A phenylalanine on one helix of the target, a bacterial DUF2007 domain-containing protein, lay at the centre of the site, surrounded by hydrophobic side chains from an 84-residue helical minibinder. All structures and outcomes here were computed, not measured.

Target sequence: MFCPKCKSEYREGVYKCADCGVYLIDALPPKSEDDMRYVDMIEIFSTYNQGDIAFIKSVLDGEDIHYYFQDENTSKLIGVLHARLMVSVDEAARARELLQELGFL

Starting binder: SNYERERAEAMREAFVELLRELFEEDGLLSEEDIEKAAELLVKQLMKKGITAKFVRMLRKRLRKDPELREMFKNWVLNLLKENQ

Predicted structure:
Amino acid sequence: MFCPKCKSEYREGVYKCADCGVYLIDALPPKSEDDMRYVDMIEIFSTYNQGDIAFIKSVLDGEDIHYYFQDENTSKLIGVLHARLMVSVDEAARARELLQELGFL
Amino acid sequence: SNYERERAEAMREAFVELLRELFEEDGLLSEEDIEKAAELLVKQLMKKGITAKFVRMLRKRLRKDPELREMFKNWVLNLLKENQ
């Protein structure tokens, strides 16, 4: 079973992506021929602070950096959201430099 | 220093404007609560490279993202509750 959003594979018996919260599918669609290659997304930052999430989203959007925040198993952390900032490997160095300049890293 | 004081005041004013807009429709925060929340946010962010410019960027981002707006509102409410 695969997450259509983060492309993660899950074991049998899991039907919902623990990170994205979307329902899993049996197989990922084939890559399209155009520019629809897989973009490897890596974690460059994580936080429990929702204010961090809001600021980082506003800054990265302003720089046209592709990203998403992946929520980790929040059932263990009632009332606390642990978010992982995922950025493509192609943009990771630039994103890290920006976060360091702003004091997040 | 005068620079750091001016930076802090500019951030505070930008947060006050952001928070007034953010809580305008539901009226959940008094003007006093808005001022307190702005001070707490500045206190957390002054040690980072954040400025009033970045607060204004956040305000624009919240206008176009209802889910992020609600998340940030709830976070501010919790921040105030924890500091009462």

That phenylalanine was target F55, enclosed by binder F15, L45, I50 and L58. The binder's third and fourth helices covered the target helix from Q50 to D61, while its loop at 48–50 met target L102 and F104. Each variant was compared with the parent sequence, meaning the best design up to that point.

L68→T replaced a leucine in binder helix 4 that rested against target A54 and K57. It left the predicted hold on the target looser. The threonine kept the A54 contact and hydrogen-bonded to K57, but binder R61 now leaned on target K57 and lost its packing against target D61. That shift may have outweighed the new bond. The parent sequence stood.

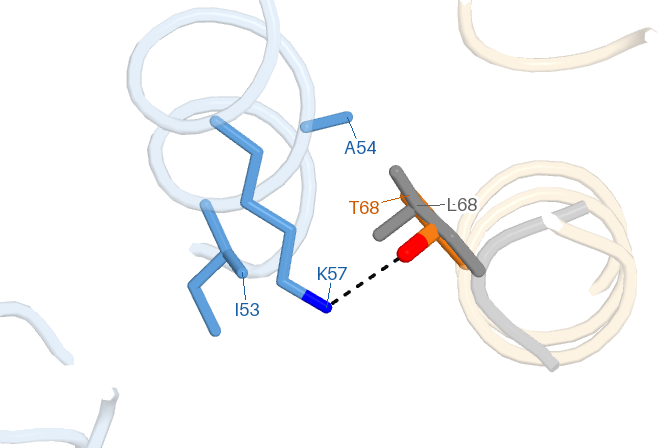
L68→T beside target I53, A54 and K57, with the old side chain gray, the new one orange and target residues blue. In every panel, a dashed line is a polar contact in that particular model; the text follows the consensus of the predictions, so the two can differ.

R61→K was combined with L68→T. The arginine, in binder helix 3, had touched target S58 and formed a salt bridge with target D61. Modelled in complex, this variant seemed a stronger binder. The lysine preserved the salt bridge and lay along target K57 and S58, while binder T68 both packed against and hydrogen-bonded to K57. Since L68→T alone had fared worse, the lysine apparently made the difference, perhaps by fitting beside the threonine better than arginine's broad tip. Both replacements were carried forward.

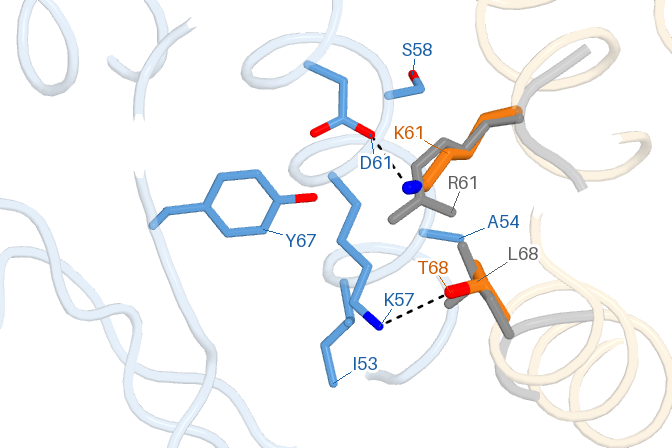
R61→K and L68→T with target A54, K57, S58 and D61.

K61→M removed the charge from the binder lysine that touched target K57 and S58 and paired with D61. Predicted binding after this replacement was sharply reduced, and no reliable bound arrangement emerged. Methionine has a similar reach but cannot form a salt bridge, suggesting that the charge mattered. The lysine stayed.

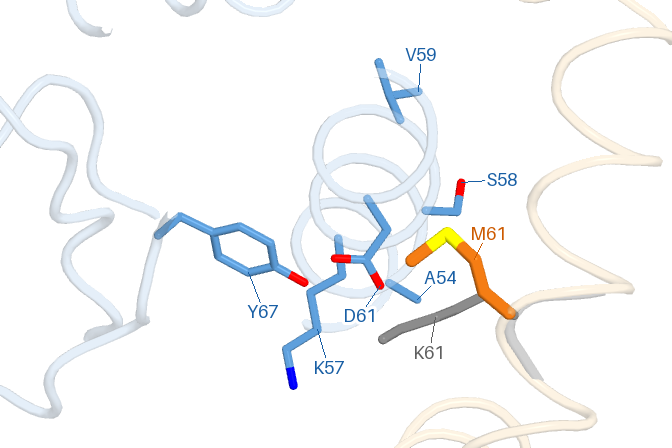
K61→M laid onto the parent's pose, near target K57, S58 and D61.

T68→W and F72→H both altered binder helix 4, where the threonine had met target A54 and K57 and the phenylalanine had covered target G51 and A54. The variant was predicted to bind far less tightly than the parent sequence and was dropped. It could not be placed on the target with confidence. Crowding by tryptophan or histidine's polarity over a nonpolar patch could have been responsible.

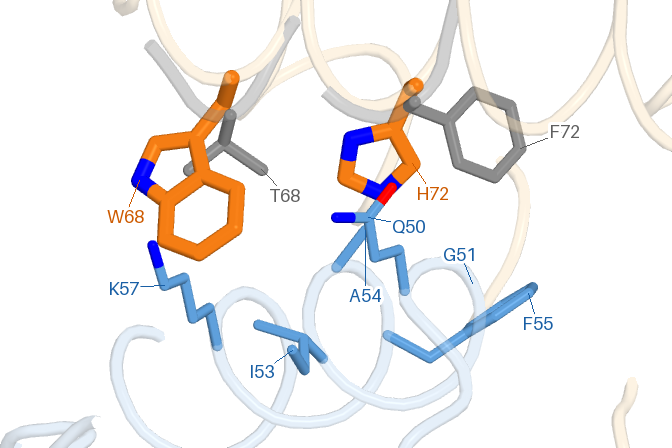
T68→W and F72→H overlaid on the parent's pose, with target G51, A54 and K57.

L45→A and F72→I changed a leucine in binder helix 2 that touched target F55 and the ring over target G51 and A54. So edited, the binder was expected to bind much less strongly. Its position became uncertain, and neither replacement was kept. Both removed hydrophobic bulk and may have left gaps, though their effects could not be separated.

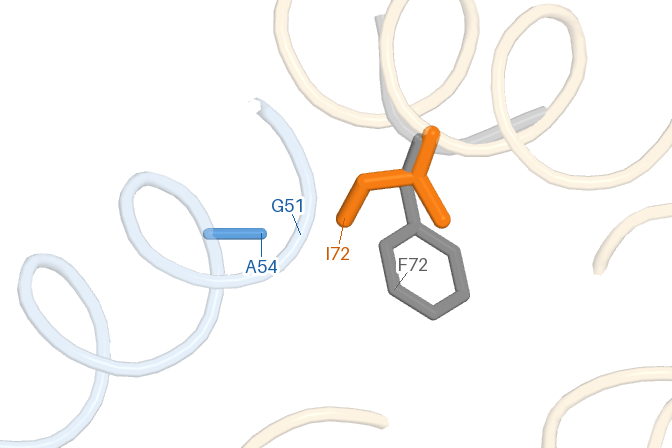
F72→I superimposed on the parent's pose, opposite target G51 and A54.

G49→S and M57→R replaced the binder's loop glycine, whose backbone hydrogen-bonded to that of target L102, and a helix 3 methionine against target V59. The computed verdict was inconsequential, so the parent sequence remained. Serine kept the backbone bond, packed against L102 and added a hydrogen bond to the backbone of target E101. Arginine only grazed target S58, G62 and E63. A gain and a loss may have cancelled, or neither mattered much.

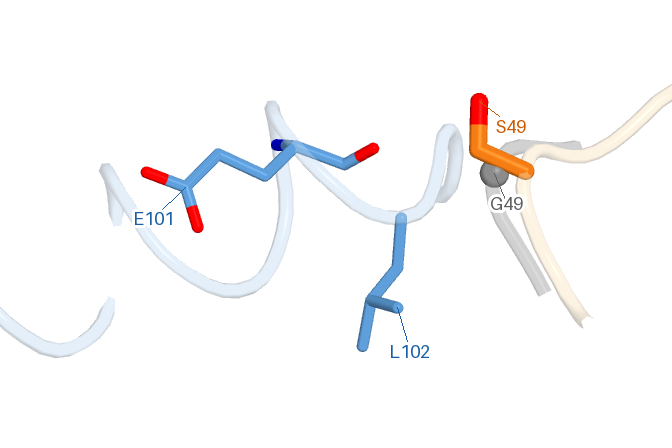
G49→S next to target E101 and L102.

K48→Y came with W75→T. The binder's loop lysine had touched target G103 and F104 and hydrogen-bonded to the G103 backbone, while the helix 4 tryptophan had spanned target N49, Q50 and G51. Together the replacements left the predicted hold far looser, with no dependable model of the complex. Either could have released one end of the interface, and both were discarded.

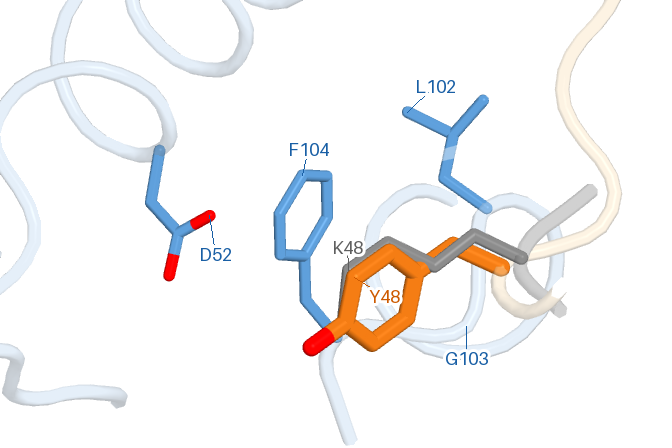
K48→Y laid onto the parent's pose, by target D52, G103 and F104.

G49→I and F54→W enlarged the binder glycine bonded to target L102 and a helix 3 phenylalanine seated on target V59 and L102. In the modelled complex, the variant seemed a weaker binder and was set aside. Isoleucine retained the backbone bond and touched L102, and tryptophan kept the phenylalanine's partners, but binder K48 no longer packed against target G103. Added bulk at either position may have nudged the loop.

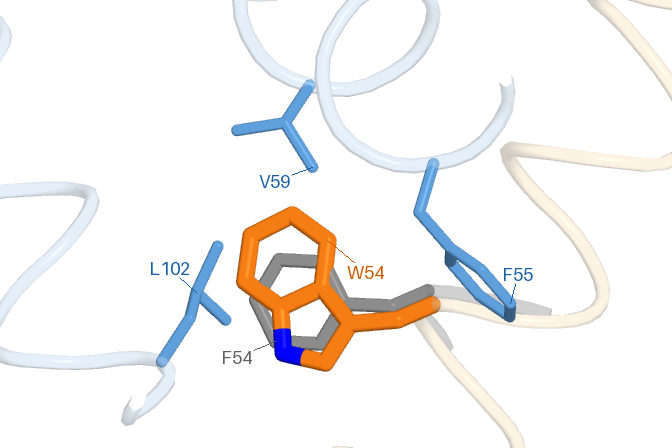
F54→W among target F55, V59 and L102.

K48→S shortened the binder lysine that lay against target G103 and F104. Computed binding afterwards was greatly reduced, and the binder found no convincing placement. Serine was probably too short to supply either the packing of lysine's carbon chain or its hydrogen bond to the target backbone. K48 was retained.

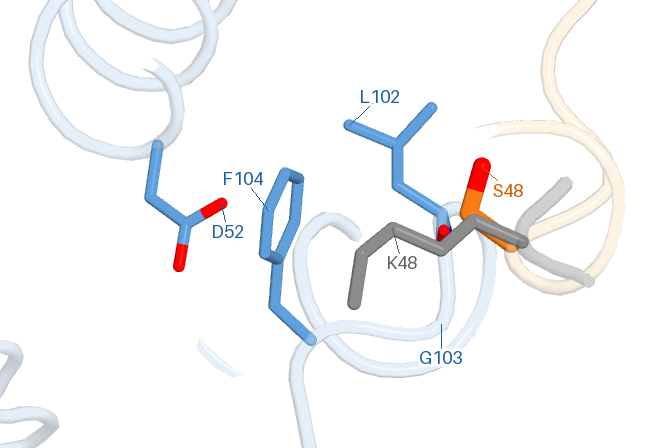
K48→S overlaid on the parent's pose, near target L102, G103 and F104.

W75→Q put a flexible amide in place of the binder's indole ring over target N49, Q50 and G51. This variant was predicted to bind much less tightly than the parent sequence, and its geometry was too uncertain to read contacts from. A broad ring can lie flat on the backbone exposed around a glycine, which neither glutamine nor the earlier threonine was likely to reproduce. The tryptophan stayed.

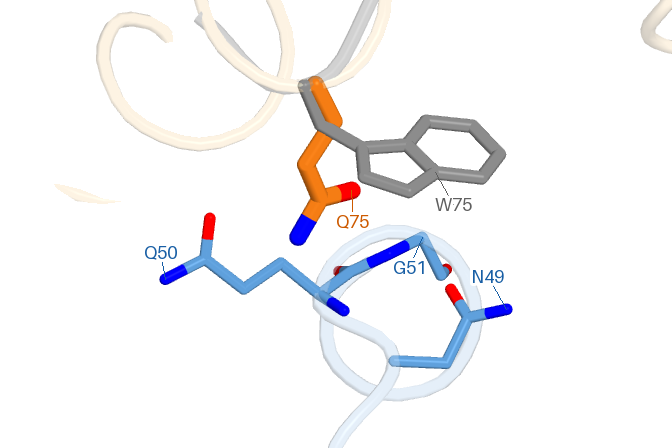
W75→Q superimposed on the parent's pose, with target N49, Q50 and G51.

L45→Y replaced the binder leucine whose partner was target F55. With this edit, the binder was expected to bind more strongly. Tyrosine kept the F55 contact, reached target F104 and hydrogen-bonded to both the side chain and backbone of target D52, while binder I50 gained contact with target L102. The likely advantage was a ring that extended the hydrophobic packing and held a hydroxyl within reach of polar partners. Y45 joined the parent sequence.

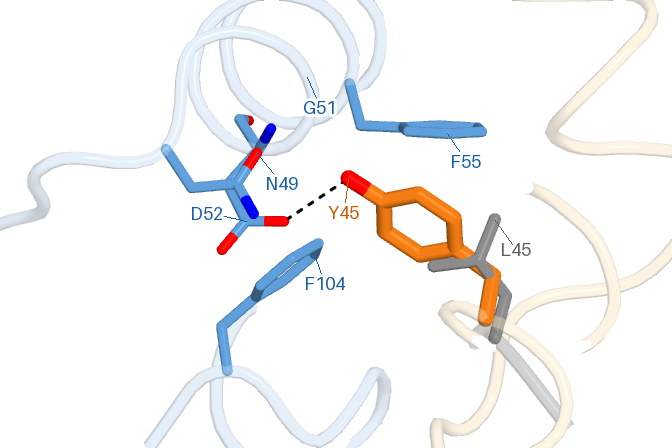
L45→Y with target D52, F55 and F104.

G49→K and M71→Q changed the binder glycine beside target L102 and a helix 4 methionine that touched target Q50, I53 and A54. The predicted effect was negligible, and neither was adopted. Lysine kept the backbone bond and lay against target E101 and L102, glutamine merely brushed target Q50 and K57, and binder K48 lost its hydrogen bond to target G103. The methionine's packing was perhaps dispensable, unless the new lysine compensated.

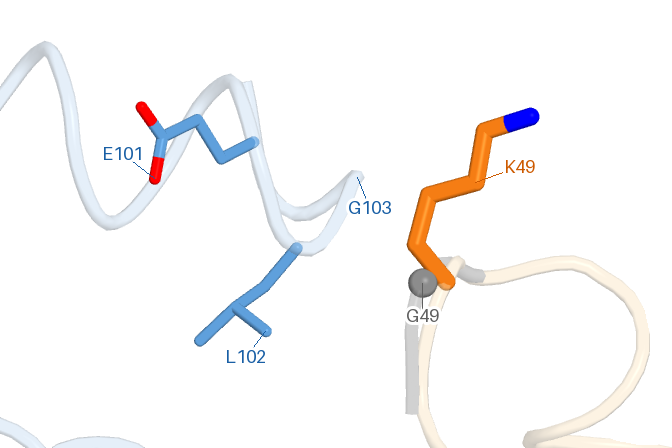
G49→K alongside target E101, L102 and G103.

Y45→H and K61→L replaced the binder tyrosine engaging target D52, F55 and F104 and the lysine paired with target D61. They left the modelled hold much looser and were rejected. Histidine touched only F55, leucine met target K57 and S58 without a salt bridge, and binder K48 lost its bond to target G103. Losing polar links at both positions probably contributed, in keeping with K61→M.

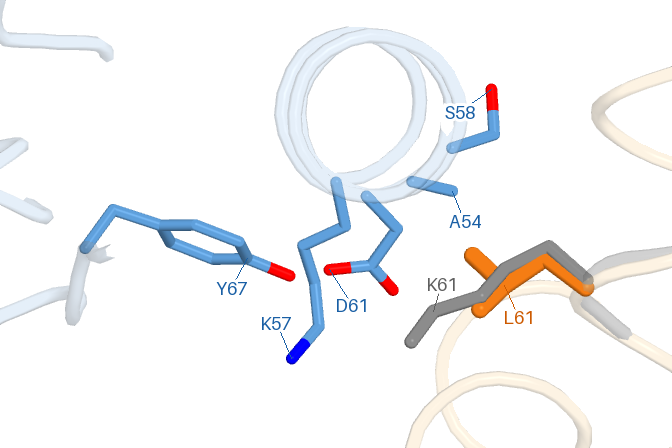
K61→L facing target K57, S58 and D61.

Y45→V put a small branched side chain where the binder's ring had reached target D52, F55 and F104. Modelled with the target, the variant appeared a weaker binder. Valine scarcely reached F55 and made no bonds to D52. Binder K48 lost its bond to target G103, and binder I50 and F72 lost contact with target L102 and G51, respectively. An underfilled site may have loosened the wider interface. The parent sequence was kept.

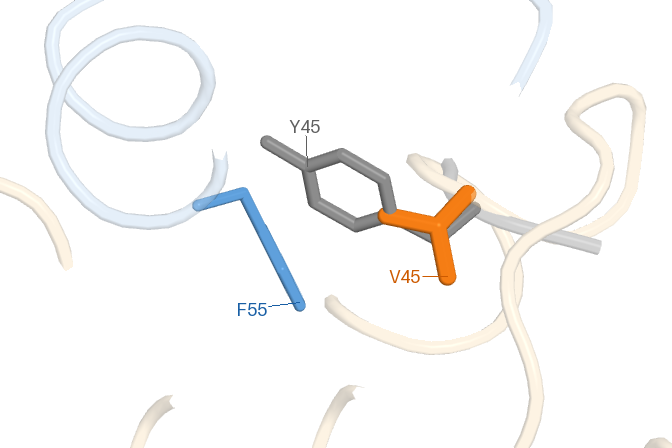
Y45→V at target F55, with the parent binder laid onto the variant's pose.

E9→R reversed a charge in binder helix 1 that had no consistent target contact, and G49→S again replaced the glycine bonded to target L102. Predicted binding after the pair was essentially unchanged, so neither was carried forward. Arginine found no steady partner either. Serine made the same contacts with target E101 and L102 as before, possibly offset by the loss of binder K48's bond to target G103.

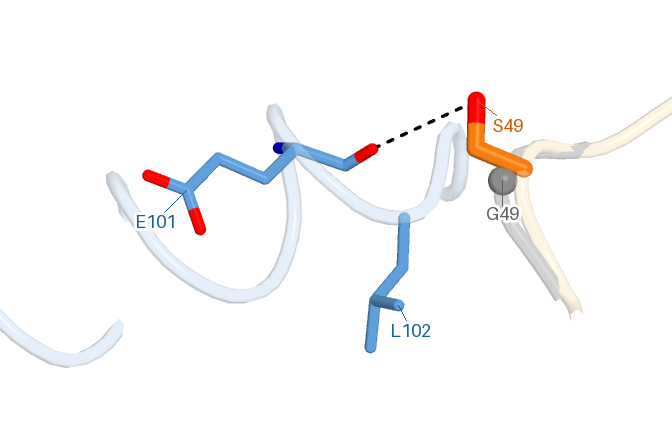
G49→S beside target E101 and L102.

Y45→R placed a positive charge where the binder tyrosine had bonded to target D52 and touched F55 and F104. The variant was predicted to bind less tightly than the parent sequence and was not adopted. Arginine formed a salt bridge with D52 and lay against target G51 and F55, but missed F104. Binder G49 lost its backbone bond to target L102, and binder K48 now bonded to target G103 through its backbone instead. The charge pair apparently could not make up for the loss of the ring's fit and the disturbed loop.

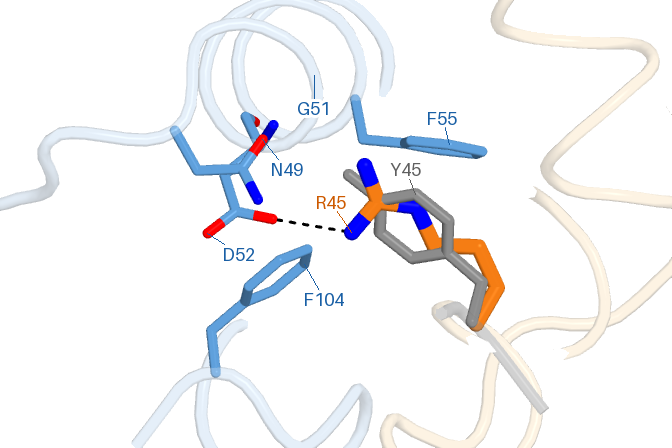
Y45→R with target G51, D52, F55 and F104.

The best design overall carried L45→Y, R61→K and L68→T. Its interface was modelled with confidence, and it was predicted to bind far better than the start.

Final binder: SNYERERAEAMREAFVELLRELFEEDGLLSEEDIEKAAELLVKQYMKKGITAKFVRMLRKKLRKDPETREMFKNWVLNLLKENQ

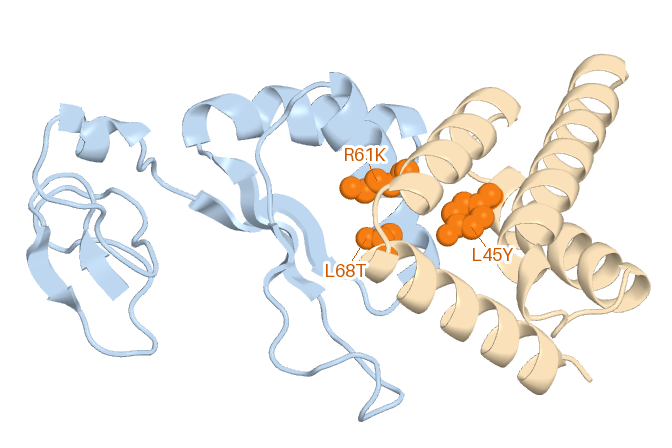
The final complex, with the target pale blue, the binder pale orange and side chains that differ from the start as orange spheres.

The predictions favored a hydrophobic enclosure for target F55, built from binder F15, Y45, I50, V55 and L58, with polar links around it. At binder position 45, tyrosine did best, joining aromatic packing to hydrogen bonds with target D52, while leucine, valine and arginine fell short. Binder position 61 called for a positive charge facing target D61, preferably lysine when threonine occupied 68. Binder K48 against target G103 and F104, and binder W75 over target Q50 and G51, appeared to secure the edges, and smaller polar replacements at either were very costly.

The predictions also supported keeping binder F54 and F72, although these were changed only in paired replacements. Binder position 49, which bonded through its backbone, tolerated serine or lysine in the pairs tried, without net benefit. The changes to avoid were neutralizing binder position 61, shrinking the side chains at 45, 48 or 75, and, less certainly, adding bulk at 54 or 68.